Designing a minibinder against a Nocardia HEAT repeat protein

An arginine sits on a helix of the target, a HEAT repeat domain-containing protein from Nocardia, where polar, aromatic and charged side chains of the binder meet it. The site also includes helical aspartates, a hydrophobic methionine and phenylalanine pair, and the N-terminal loop.

The target sequence is: MNTYQRLEPIDRDTALSMIDSGVSESASEAILRLALHDPDLGWVTDRALELLASSDWRIRAVAATALGHLARLHGDIDKERVVPALRALLDDEATAGRAEDALDDITMFAP

The starting design, a 78-residue minibinder, is: SESLRERIARLSGEDRRRLLAFMESVIEEVAGPAAAAAAARELEDFNELYDFIRQIYEEKGLSFSDFLKELIAFVASL

Backbone model:
């Protein structure tokens, strides 16, 4: 049975420590919690874009999801930076699905 | 052109309840009545239900674009 995994608010110092830990699961949790709860669109967008440069495809995939959340929850996103970055993930089978979902979120919620 | 976010924001209380009920019915269809009951009890708004549905589709390897097509059609019918 599927159980909803509620991600709780997080302070920035804790989130940055989790991102800097080098553990994929910790970085993934942190960026998702920031995207869902931190009110500063620009600051969280910057963190997610930095994570799109990760050598770990798992982190890149979750960063794409985080950008989709930001667009949906704020109704706005920095498309000049975000759209090309997400499109770059479409060439990799491991991240393409998450990137497409994030691009769809932008189209529907932040056109 | 109006975004889906703006269309949802303008729904009447009745139509919003219908939208949330639709989303719960999707959860029941793809994840079963226990998941739907938990969602109905614990999740309060569109965004929480949207996130849960995405999680379910991802875990089950289902096409989330299929859900989006149904969502768009449902909102248009309101």
């Amino acid at each position: 049975m599927n159980t909803y995994q509620r991600l709780e608010p997080i302070d920035r110092d804790t989130a940055l420590s989790m991102i800097d830990s080098g553990v994929s699961e910790s970085a993934s949790e942190a960026i998702l919690r920031l995207a869902l709860h931190d009110p500063d669109l620009g600051w969280v967008t910057d963190r997610a874009l930095e994570l799109l440069a990760s050598s770990d495809w798992r982190i890149r995939a979750v960063a794409a999801t985080a950008l989709g959340h930001l667009a949906r929850l704020h109704g706005d996103i920095d498309k000049e930076r975000v759209v090309p970055a997400l499109r770059a993930l479409l060439d990799d089978e491991a991240t393409a699905g998450r990137a497409e979902d994030a691009l769809d979120d932008i189209t529907m919620f932040a056109p | 052109s109006e975004s889906l976010r703006e269309r949802i924001a303008r729904l009447s209380g009745e139509d919003r309840r219908r939208l949330l009920a639709f989303m719960e019915s999707v959860i029941e269809e793809v994840a079963g009545p226990a998941a739907a009951a938990a969602a109905a009890r614990e999740l309060e708004d569109f965004n929480e239900l949207y996130d849960f549905i995405r999680q379910i589709y991802e875990e089950k390897g289902l096409s989330f674009s299929d859900f989006l097509k149904e969502l768009i059609a449902f909102v248009a019918s309101l």

Nothing here is measured in the laboratory; structures and binding outcomes alike come from a model. Each variant makes a change to the best design so far, called the template, and is compared with it.

N47D is predicted to make the design bind the target better. On binder helix 4, N47 hydrogen-bonds to target R72 and rests against target L73. Aspartate, nearly the same shape, keeps the L73 contact and turns the hydrogen bond into a salt bridge, a likely source of the gain. Elsewhere, binder R5 gains a hydrogen bond to the backbone of target R72, and binder F64 meets target D101. N47D enters the template.

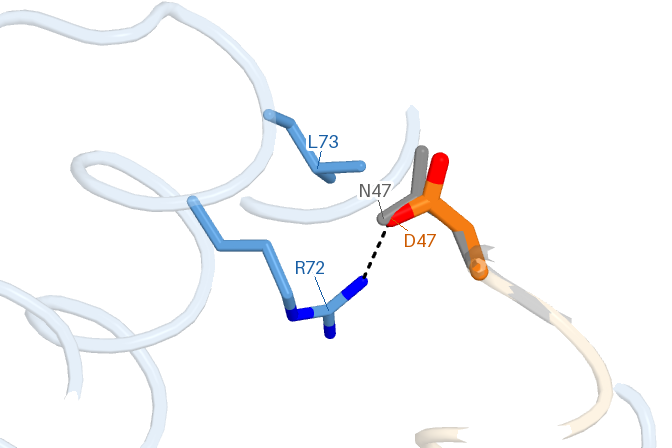
N47D is shown with the old side chain in gray, the new one in orange, and target R72 and L73 in blue. Throughout, dashed lines are the polar contacts of just the one model drawn; the text follows the consensus of the predictions, so the two can differ.

The E42S variant is modelled to associate about as readily as the template. Position 42, on binder helix 3, hydrogen-bonds to target R6 through its backbone. Serine keeps that bond, so the glutamate side chain seems dispensable. The template stays.

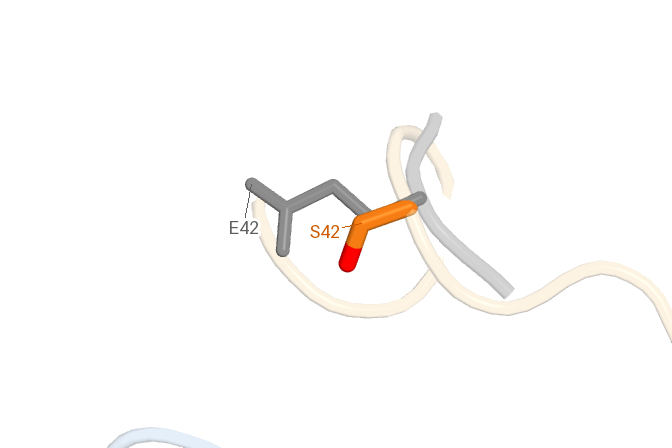
E42S is shown with no target residue close enough to draw.

Following R54N, the complex shows greatly impaired predicted binding. In the template, R54 on helix 4 forms salt bridges with target D101 and D105, despite lying near the positive target R72. The short, neutral asparagine only grazes target T65. Losing the charge pairs probably outweighs any relief from repulsion, and R54 is kept.

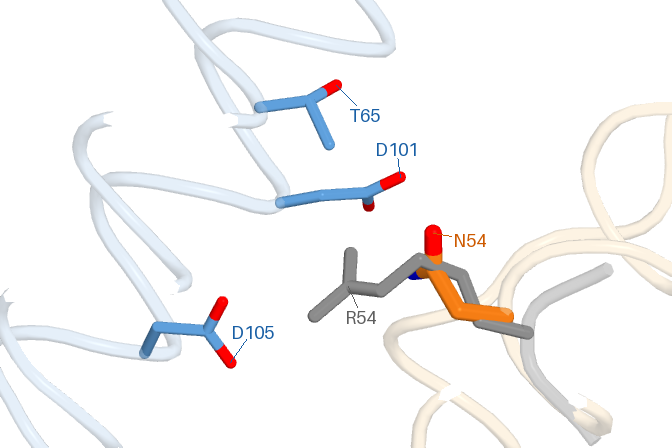
R54N is shown with target T65, D101 and D105.

R5M is expected to make the design bind worse. Methionine, on binder helix 1, rests against target F109 but cannot donate arginine's hydrogen bond to the backbone of target R72. That bond appears to be worth more than the hydrophobic contact, even though it brings like charges together. R5 stays.

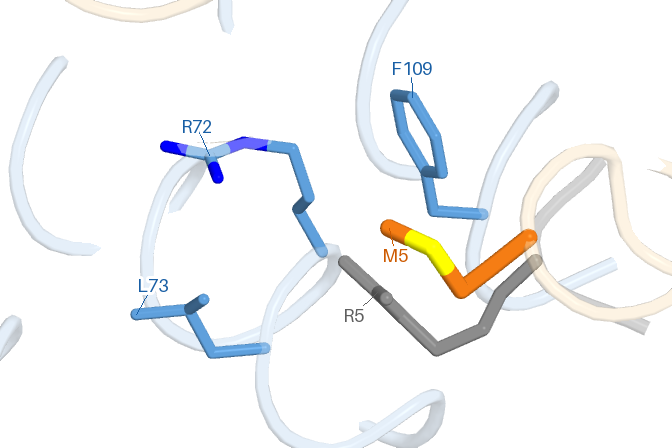
R5M is shown with target R72, L73 and F109.

The I56N variant is computed to associate far less readily than the template. I56 on helix 4 lies against target N2, whereas asparagine finds no stable partner. The binder shifts, its F52 and Q55 lose target T3, and its L68 loses target M108. The hydrophobic isoleucine may help seat the whole interface, and it is retained.

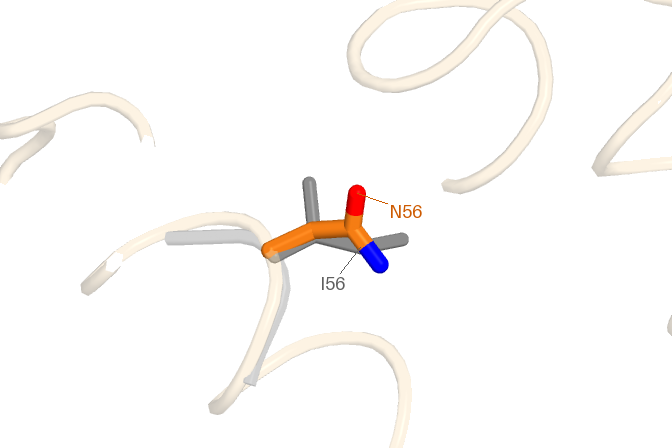
I56N is shown with the old binder laid onto the new pose and no target residue near enough to draw.

Following L68F, predicted binding is essentially unchanged. Leucine and phenylalanine on binder helix 5 both touch target D104 and M108, so the ring seems to fit without adding anything. Binder R54 loses its salt bridge to target D101 at no evident net cost. The change is set aside.

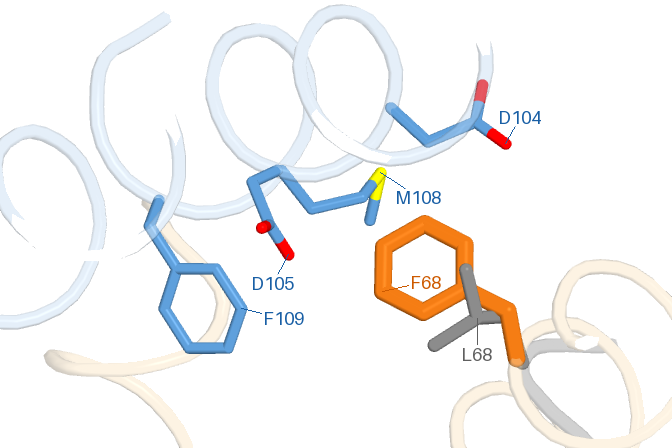
L68F is shown with target D104, D105, M108 and F109.

R5I is predicted to make the design bind far worse. Like methionine, isoleucine trades the bond to the backbone of target R72 for contact with target F109. This time binder S3 also loses target P111, binder L4 loses its backbone hydrogen bond with target M108, and binder R54 loses target D101. The beta-branched side chain may unsettle the start of helix 1, and it is dropped.

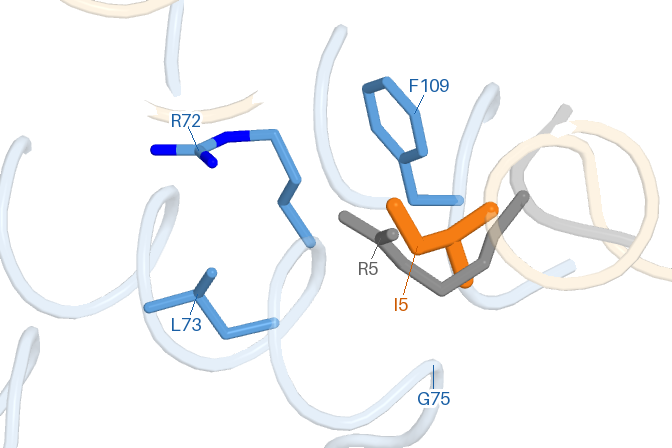
R5I is shown with target R72, L73, G75 and F109.

The F52V variant is modelled to associate less readily than the template. The ring of F52 on helix 4 spans target N2, T3 and Y4. Valine reaches only Y4, and binder Q55 loses its hydrogen bond to the backbone of target T3. Valine may be too short for this loop, and F52 stays.

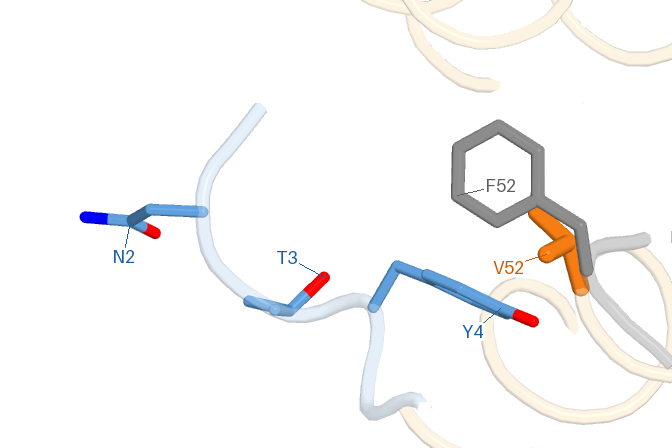
F52V is shown with target N2, T3 and Y4.

Following L68W, the complex shows impaired computed binding. Tryptophan touches target D104 and M108, as leucine does. Binder Q55 trades its bond to target T3 for contact with target Y4, but that also happens with the harmless L68F. The contacts therefore leave the loss unexplained, though excess bulk is a possibility. The template stays.

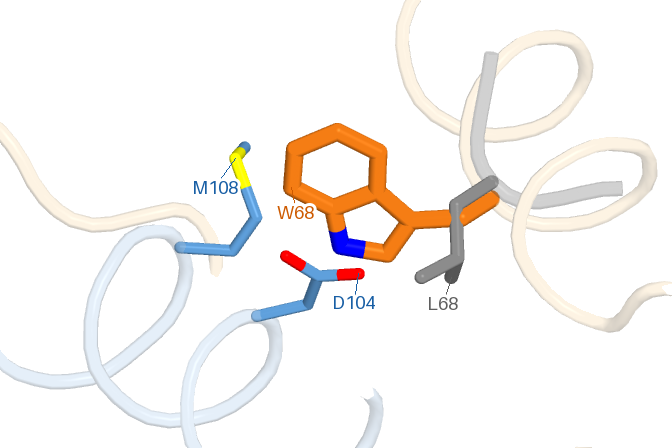
L68W is shown with target D104 and M108.

R5W is expected to make the design bind far worse. With tryptophan replacing the arginine that bonds to the backbone of target R72, the binder cannot be placed reliably, so there are no new contacts to interpret. The change is discarded.

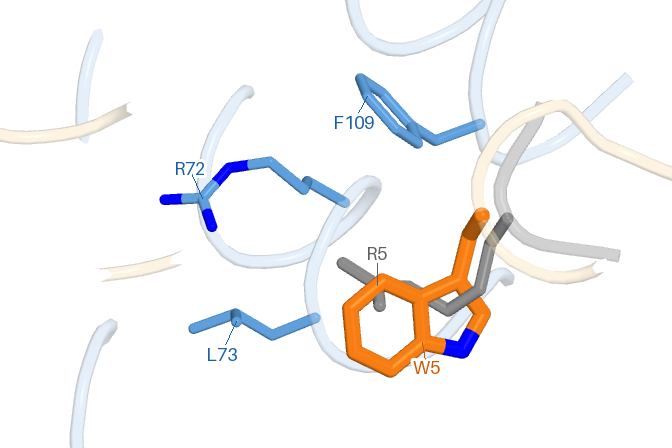
R5W is shown with target R72, L73 and F109.

The E42P variant is predicted to associate about as readily as the template. Proline gives up the backbone hydrogen bond to target R6 and only brushes that residue. Together with E42S, this suggests that position 42 contributes little. E42 remains.

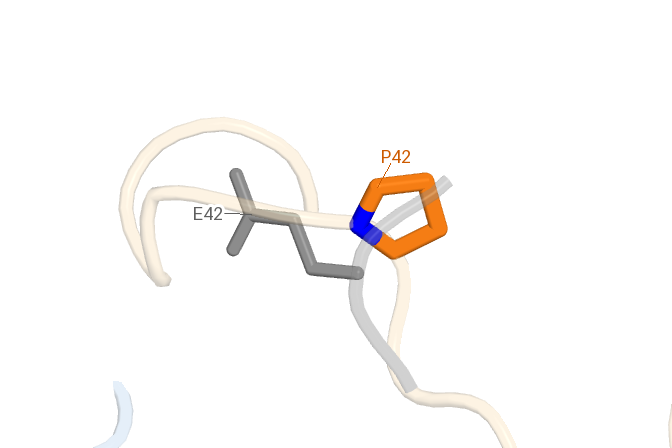
E42P is shown without target residues, none being close enough.

Following I72P, the complex shows improved predicted binding. Isoleucine and proline at this position of binder helix 5 both lie against target M108. Elsewhere, binder Q55 gains target Y4, while target D101 loses both its salt bridge with binder R54 and its unfavorable closeness to binder E58. Proline usually strains a helix and might subtly reposition this one, but the contacts offer no clear explanation. I72P joins N47D in the template.

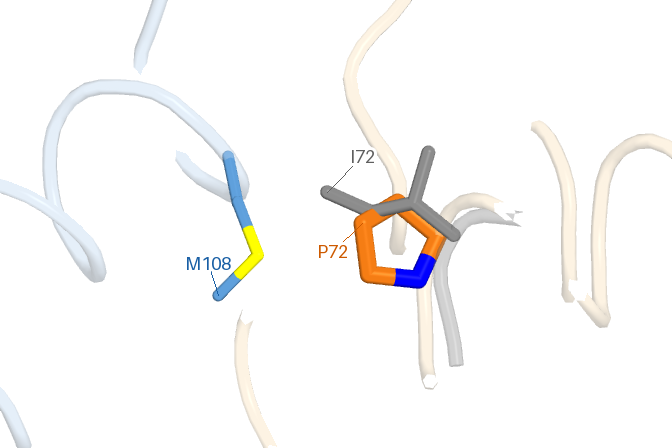
I72P is shown with target M108.

A38E is computed to make little difference to binding. A38 on binder helix 3 has no lasting contact with the target, while the longer glutamate reaches target T3. It forms no salt bridge there, and the touch alone appears to add little. A38 stays.

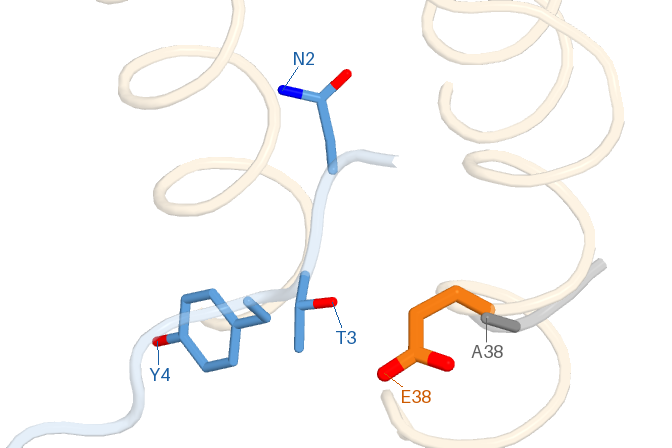
A38E is shown with target N2, T3 and Y4.

The L68Q variant is modelled to associate more readily than the template. Leucine here lies against target D101, D104 and M108, a largely acidic surface. Glutamine keeps the M108 contact and hydrogen-bonds to target D105 and the backbone of target D101. Its amide probably satisfies polar groups that leucine and the aromatic rings leave unpaired. Binder E59 loses its hydrogen bond to target N2, but L68Q is carried forward.

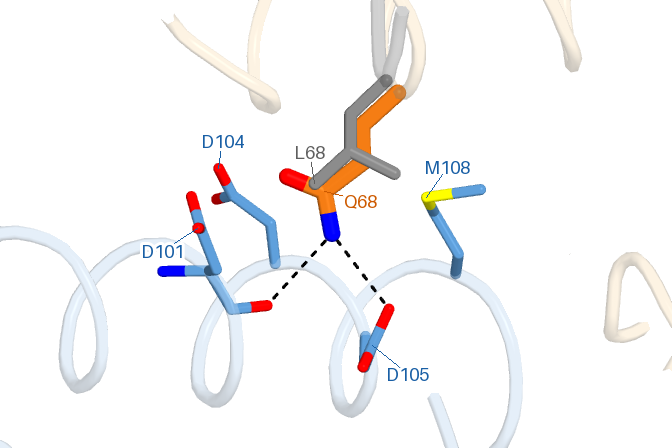
L68Q is shown with target D101, D104, D105 and M108.

Following F52R, predicted binding is about the same. Like valine, arginine keeps target Y4 and loses target N2 and T3, so those losses alone cannot explain the valine result. Here binder I56 and E59 move against target Y4, while binder L43 switches from it to target R6. The longer side chain and this rearrangement may compensate, although the template has also changed since F52V. F52 is kept.

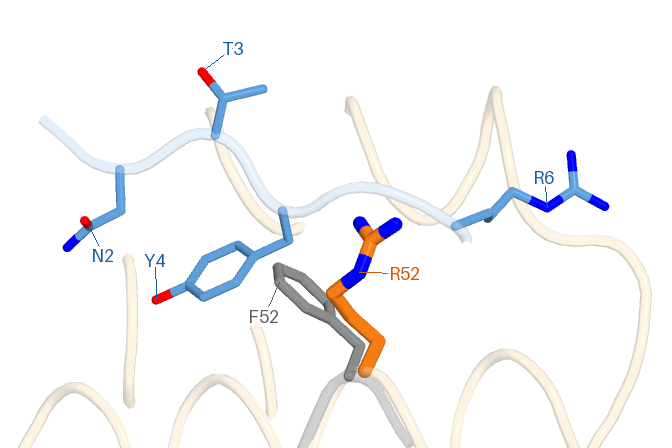
F52R is shown with target N2, T3, Y4 and R6.

F46Y is expected to leave binding much as it is. F46 on binder helix 4 sits against target F109, which tyrosine only skims, and binder E48 gains contact with target Y4. Close ring packing here seems either minor or easily offset. The template stays.

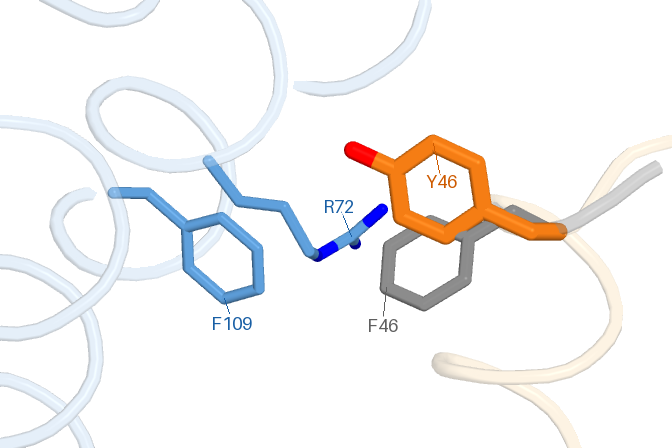
F46Y is shown with target R72 and F109.

The E48W variant is computed to associate about as readily as the template. E48 on helix 4 forms a salt bridge with target R6, whereas tryptophan lies against target Y4 and R6. The broad ring may make up for the lost charge pair and for loop contacts lost by binder L43, F52 and Q55. E48 remains.

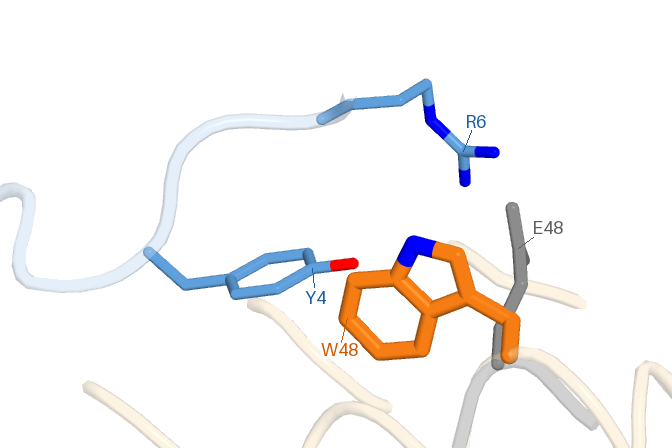
E48W is shown with target Y4 and R6.

Following R5Y, the complex shows impaired predicted binding. Tyrosine settles against target F109 and, despite its hydroxyl, does not reproduce the hydrogen bond to the backbone of target R72. As with methionine and isoleucine, packing seems a poor substitute, and R5 stays.

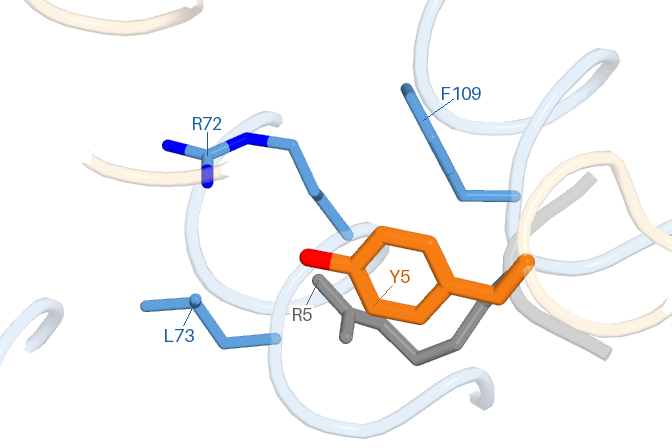
R5Y is shown with target R72, L73 and F109.

The best design overall is N47D/L68Q/I72P, which has a confidently modelled interface and is predicted to bind far better than the start.

Its sequence is: SESLRERIARLSGEDRRRLLAFMESVIEEVAGPAAAAAAARELEDFDELYDFIRQIYEEKGLSFSDFQKELPAFVASL

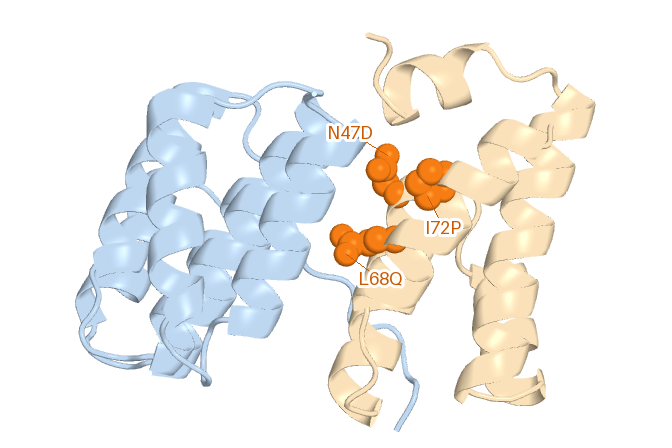
The whole final complex is shown with the target in pale blue, the binder in pale orange, and the side chains of N47D/L68Q/I72P as orange spheres.

The predictions favor a binder that gives the target's charged helices specific polar partners. That means aspartate at binder position 47 for target R72, arginine at binder position 5 for the backbone of that same residue, and arginine at 54 with glutamine at 68 on the binder for target D105. They also favor hydrophobic I56 on the binder against the target's N-terminal loop, with a large side chain, phenylalanine or arginine, nearby at 52. Proline is preferred at binder position 72, beside target M108, for reasons that remain unclear. Binder L4 and Y50 contact the target's hydrophobic pair in both the starting and final designs, but their importance is untested.

Binder positions 38, 42, 46 and 48 accept the changes tried without predicted gain. The changes to avoid on the binder, according to the predictions, are hydrophobic or aromatic replacements at 5, asparagine at 54 or 56, a small side chain like valine at 52, and tryptophan at 68.